# Side-chain substitutions in a minibinder for glutathione S-transferase

The target is a bacterial glutathione S-transferase.

Target sequence: MNNPILYSFRRCPYAIRARMALNYNKIIYEHREILLKNRPQKLYEISPKGTVPVLDLKDGNILDESLDIMKWSLSTNKHQNWYTEKLDLQDDLIYKNDFQFKKRLDLYKYHTRYPEFNQEYYRKKCVEIIQDYEERLNNSQYLVSDKKTLSDIAIFPFIRQFANVELLRFKQEFPKISIWLENFLESDIFILIMKKFKEWNQIDAGVIVNYPD

Starting binder sequence: ERERRLRLSPEQQARVRAILAEIEDAFARRAASHGIDPEVHQANLREAMRLHARLRELFRELGRKNLPGFQAALRELFPGGLGDSSDDDDDDDD

Modelled complex:
């Protein structure tokens, strides 16, 4: 009855990683779709920085960092947990993505807003980081091991954004990352969490996400 | 007007800037330690993670005390936003 409430923007890579974890662990939740240009006052009241995703656990606890949401979700089922091996390496990759790659990716995606350098310069800064991923995927099926880990789920939504800027070039330049990324993008769970939701009207309850099996 | 409630105090701004400076220093130490000493590199990573947690908690505190002032301070400190994508993000599921 008191389902957690997720405030989410469909295309946000931080919200994507959170929805991936919630659906992986079959968490029933109320989805409130947010447009970033029209953030509801309720979002700011529960999380003053006003970013998405935010998960209201309805017990007084608010999780307003995507990794906290993911780790909370994984803690609900010890048998479905991406965060069990090589934790230091996973943390390092995720931190580099969240605090280095994301900044470079934004400059590349929005290069016309940052005319000090051209698009090619900004792309090269991204490549400095993701070239390591191509090399890792020569040595294992996933970034850290031959099994999916939290690092894969946390990172692939950002690689999806990078790839989409110049997709043909990406596929030619990064064949291993391309196969790895396609595996996630074609997965049933990714297709499910990329369902389009109507923007939350701020009056009624949002949409209940529930898993029929 | 909402703008008249509207600044963090100088002390509050100094607290935010101090943690941001510590984060920048931890970031530089982590980068310098990569590939040299794995234990030092991991310690620098954990410190950076701890500092970000402190910043998030400070953000919650300041927002509870003065939401409009806090939001104004965030726009000034992070003119590109806190890592939110713009509505220009590709909605392509292709």

All structures and binding outcomes here are computed predictions; nothing has been measured.

## 1. Gln42 to Ala

What happens when Gln42, in the binder's third helix, becomes Ala? Predicted binding is about the same, and the starting design remains the baseline. Glutamine rests against target Asp88, which alanine hardly reaches. Elsewhere, hydrogen bonds to target Asp92 disappear while the binder's tail gains contacts with target Arg11, so losses and gains may offset each other.

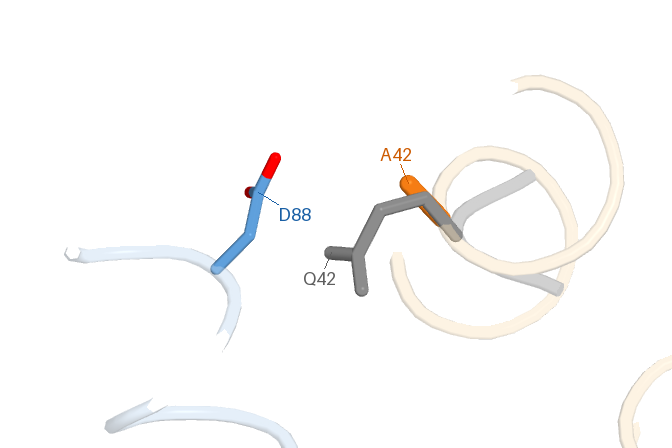
Gln42 to Ala beside target Asp88, with the old side chain gray, the new one orange and the target blue. Each close-up shows one of several predicted models, with close polar atoms joined by dashes; the discussion ignores those that don't recur across predictions.

## 2. Arg56 to Val

How does the binder respond if Arg56, further along that helix, becomes Val? This variant is predicted to bind far worse and is dropped. Arginine lies against target Glu65, whereas valine leaves the binder with no reliable placement. A short, branched hydrocarbon probably suits this acidic neighbor poorly.

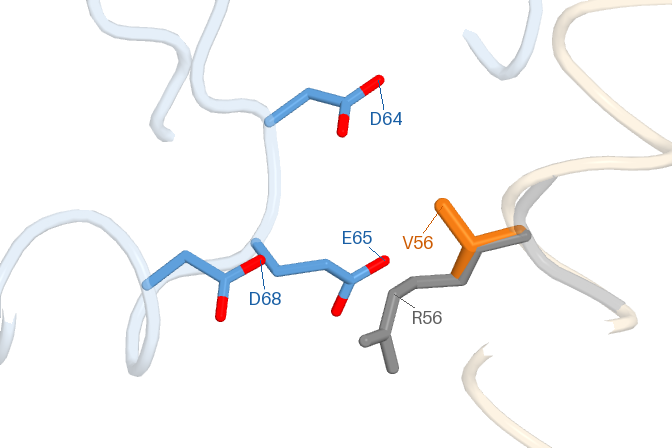
Arg56 to Val, with target Asp64, Glu65 and Asp68.

## 3. His52 to Tyr

What about changing His52 to Tyr, also in the binder's third helix? Predicted binding is much worse, so histidine stays. It sits against target Tyr95 and Phe99, and with tyrosine no convincing complex emerges. The larger ring may not fit beside these aromatic side chains.

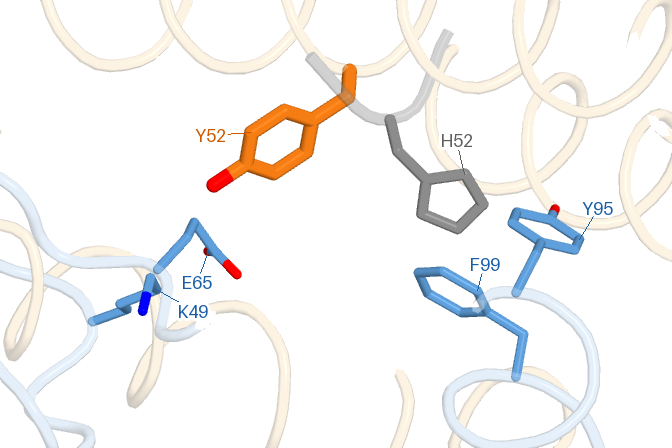
Tyr in place of His52, laid onto the earlier pose, with target Lys49, Glu65, Tyr95 and Phe99.

## 4. Ser86 to Phe

Does Ser86 to Phe, in the binder's tail loop, make a difference? The variant is predicted to bind about as well as the baseline and is not adopted. Serine has no consistent partner, while phenylalanine meets target Asp106, Tyr110 and Tyr114. The cost of ordering a flexible tail may cancel what the ring gains.

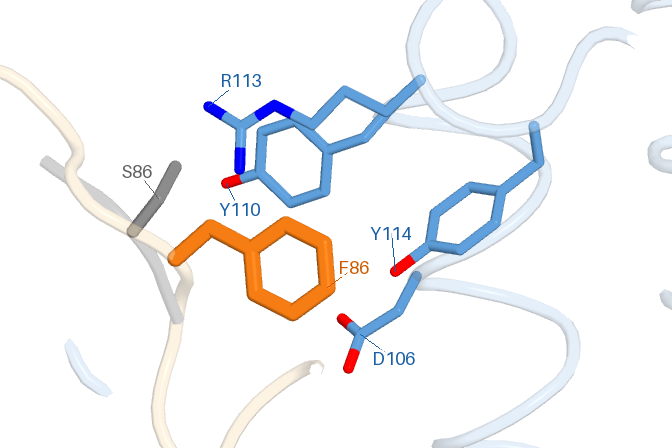
Ser86 to Phe among target Asp106, Tyr110, Arg113 and Tyr114.

## 5. Leu45 to Lys

What follows from Leu45 to Lys in the binder's third helix? The prediction is far worse binding, and leucine is retained. Leucine nestles against target Asp91, Asp92 and Tyr95; the lysine variant cannot be placed with confidence. Although the aspartates might seem to invite a positive charge, hydrophobic contact with the tyrosine probably matters more.

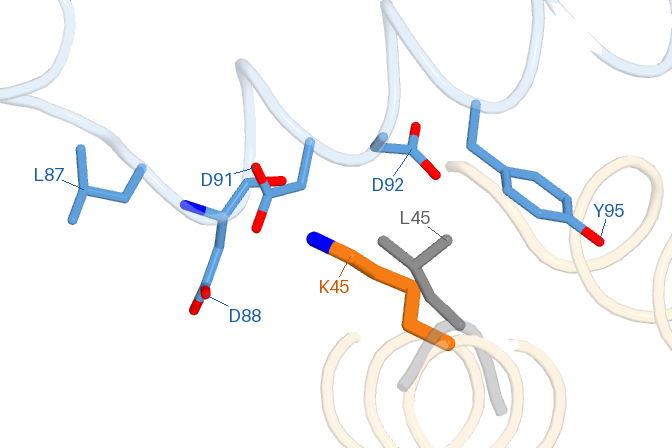
Leu45 to Lys, laid onto the earlier pose, with target Leu87, Asp88, Asp91, Asp92 and Tyr95.

## 6. Ala31 to Glu

And if Ala31, in the binder's second helix, becomes Glu? This variant is predicted to bind far better and becomes the baseline. Alanine makes no lasting contact, and glutamate only grazes target Gln100. A carboxylate can accept a hydrogen bond from an amide, but so faint a contact does not explain so large a gain.

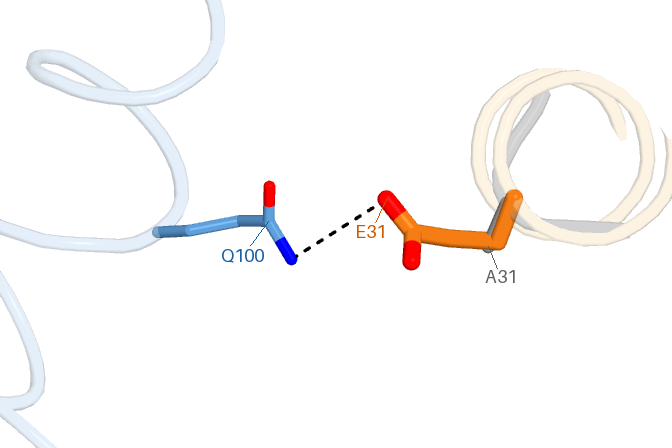
Ala31 to Glu beside target Gln100.

## 7. Asp88 to Pro

With Glu31 in place, what does Asp88 to Pro do in the binder's tail? Predicted binding holds level, and the baseline stands. Aspartate brushes target Phe9, Arg11 and Tyr110; proline just reaches target Arg113, while binder Asp87 settles against target Tyr110. Neither residue at position 88 appears to anchor the tail.

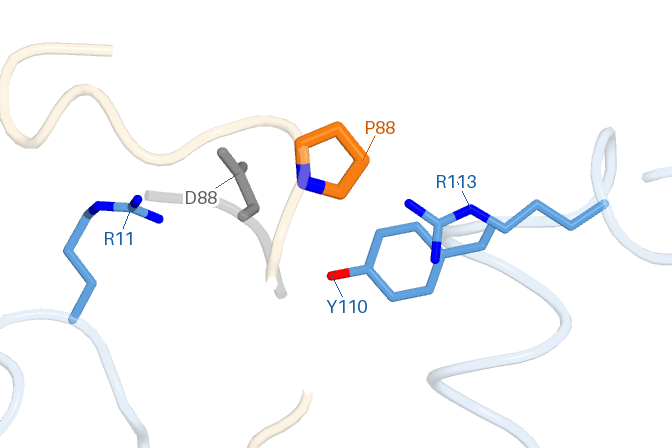
Binder Asp88 to Pro, with target Arg11, Tyr110 and Arg113.

## 8. Arg56 to Asn

How does the binder fare with Arg56 changed to Asn? It is predicted to bind about equally well, so arginine remains. Asparagine keeps the contact with target Glu65 and adds a hydrogen bond to it. This suggests that a suitable polar group can serve here without a positive charge.

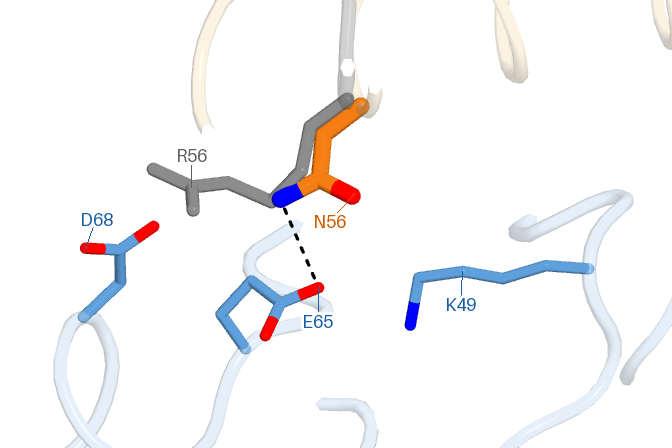
Arg56 to Asn, with target Lys49, Glu65 and Asp68.

## 9. His52 to Phe

What if binder His52 becomes Phe? Far worse binding is predicted, and the substitution is discarded. In the current baseline, histidine touches target Tyr95 and Phe99 and forms a hydrogen bond with the tyrosine. Phenylalanine, like tyrosine before it, yields no dependable binding arrangement. The site seems to need histidine's compact ring, its nitrogen atoms, or both.

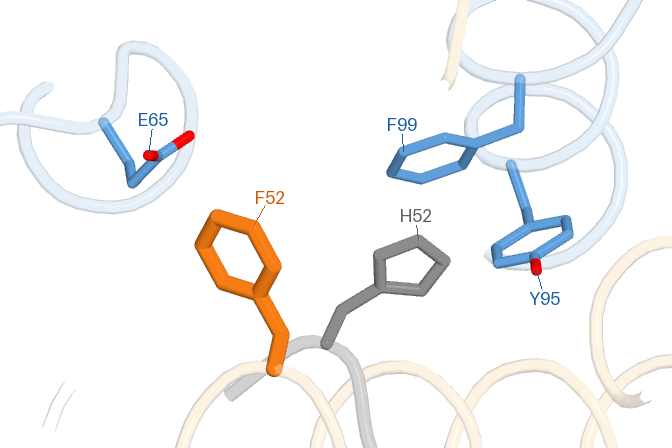
His52 to Phe, laid onto the earlier pose, with target Glu65, Tyr95 and Phe99.

## 10. Arg56 to Tyr

Where does Arg56 to Tyr leave the binder? It is predicted to bind much worse, so the baseline is unchanged. Tyrosine still meets target Glu65 and also reaches target Lys49, while binder Leu67 and Ser86 gain contacts with target Tyr44 and Tyr110, respectively. However, binder His52 loses its hydrogen bond to target Tyr95. A rigid ring at position 56 may disturb the fit one helical turn away.

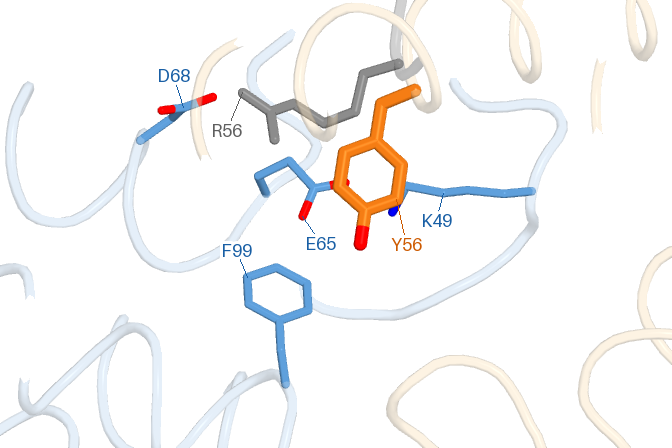
Arg56 to Tyr, with target Lys49, Glu65, Asp68 and Phe99.

## 11. Gln71 to Met

What comes of Gln71 to Met in the binder's fourth helix? The variant is predicted to bind worse and is set aside. Both side chains lean on target Tyr44, and binder Asp93 gains a contact with target Arg11. Glutamine's polar amide may suit the location better, but the contacts do not account for the decline.

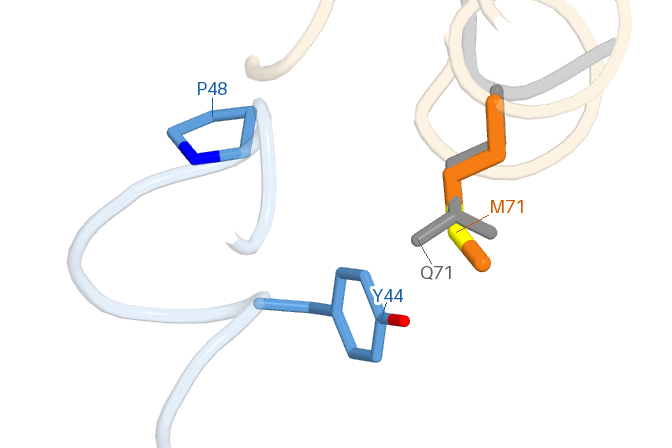
Gln71 to Met near target Tyr44 and Pro48.

## 12. Asp87 to Glu

Does it matter if Asp87 in the binder's tail lengthens to Glu? Predicted binding is essentially unchanged, and aspartate is kept. Aspartate forms a hydrogen bond with target Tyr110 and a salt bridge with target Arg113, whereas glutamate finds no stable partner. These bonds apparently contribute little overall, perhaps because water competes for them.

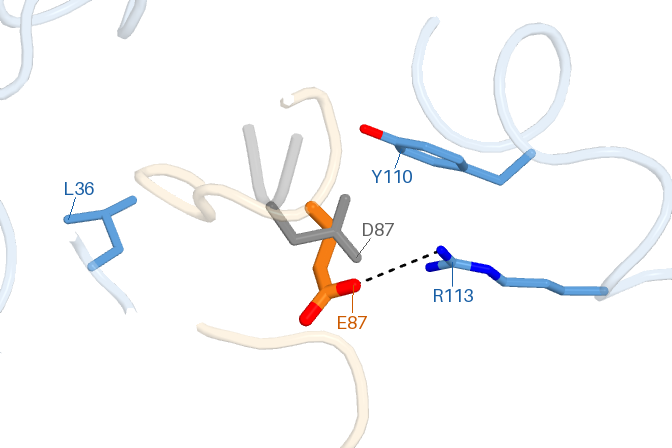
Asp87 to Glu, with target Leu36, Tyr110 and Arg113.

## 13. Ala48 to Val

What is the effect of Ala48 to Val in the binder's third helix? Binding is predicted to be far worse, so alanine stays. Both residues touch target Tyr95, but with valine the hydrogen bond between that tyrosine and binder His52 is lost. The extra methyl groups plausibly crowd a close fit.

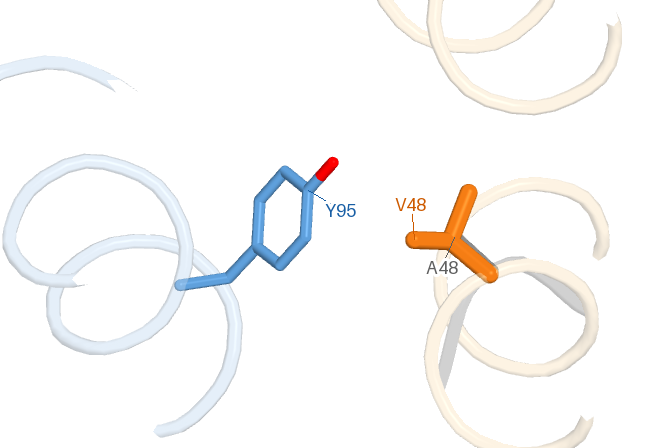
Ala48 to Val beside target Tyr95.

## 14. Arg30 to Trp

How does Arg30 to Trp, in the binder's second helix, turn out? The variant is predicted to bind better and is carried forward as the baseline. Arginine forms a salt bridge with target Asp92 and lies against target Tyr95. Tryptophan trades the bridge for a hydrogen bond, keeps the tyrosine contact and adds one with target Lys96. Its indole probably helps by combining a broad packing surface with a hydrogen-bond donor.

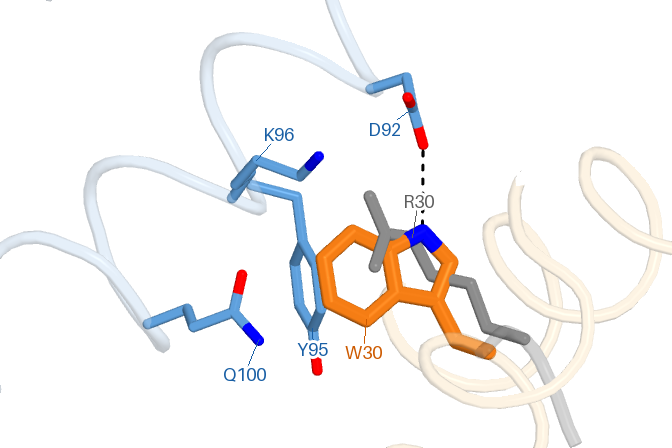
Arg30 to Trp, with target Asp92, Tyr95, Lys96 and Gln100.

## 15. Asp92 to Met

What happens when Asp92 in the binder's tail becomes Met? Predicted binding is much the same, and the substitution is not kept. Aspartate has no persistent contact, while methionine lies against target Arg160, Gln161 and Asn164. As at binder position 86, holding the tail in place may cost as much as the packing returns.

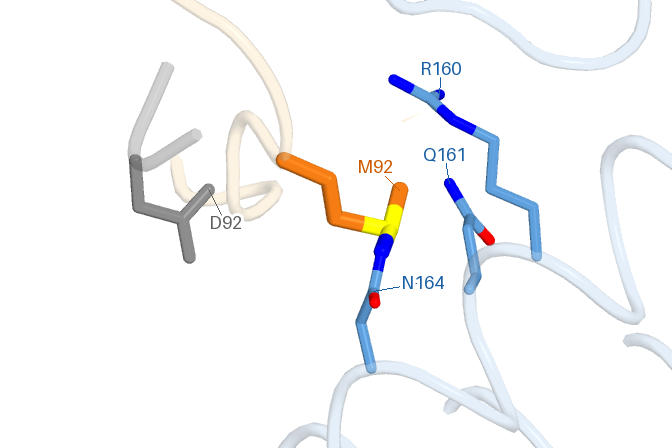
Binder Asp92 to Met, with the old binder laid onto the new pose near target Arg160, Gln161 and Asn164.

## What this target wants from a binder

The best design carries Ala31 to Glu and Arg30 to Trp. It has a confidently modelled interface and is predicted to bind far better than the starting design.

Final binder sequence: ERERRLRLSPEQQARVRAILAEIEDAFARWEASHGIDPEVHQANLREAMRLHARLRELFRELGRKNLPGFQAALRELFPGGLGDSSDDDDDDDD

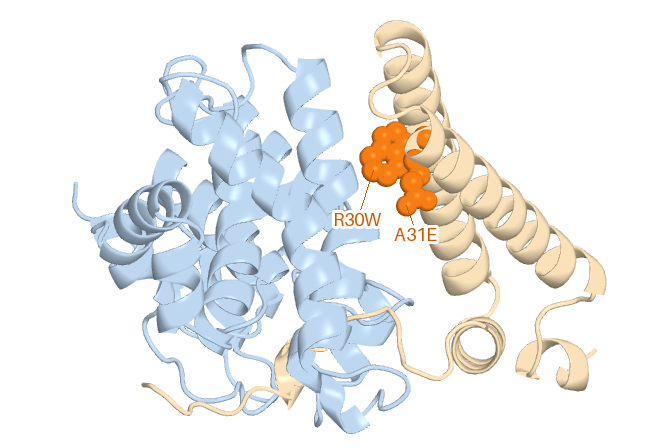
The whole final complex, with the target pale blue, the binder pale orange and the substituted side chains, Trp30 and Glu31, as orange spheres.

The predictions favor a close fit around target Tyr95, which binder Phe27, Trp30, Leu45, Ala48 and His52 all touch. Among the binder residues tried, they prefer hydrophobic leucine at 45, small alanine at 48, hydrogen-bonding histidine at 52 and broad tryptophan at 30. They also favor glutamate at 31, which in the final complex forms a hydrogen bond with target Gln100.

Beyond that patch, binder position 56 does best in the predictions with arginine or asparagine facing target Glu65, and position 71 with glutamine over methionine. Binder Arg46 forms salt bridges with target Asp88 and Asp91, and binder Arg60 with target Asp64. Hydrophobic residues on the binder's fourth helix cover target Pro48 and Lys49. No variant directly tests these bridges or this packing.

The predictions argue against larger side chains at binder positions 48 and 52, lysine at 45, and valine or tyrosine at 56. They are largely indifferent to the tail substitutions tried, even those that add contacts, and favor designs that build on the second helix while preserving the fit around target Tyr95.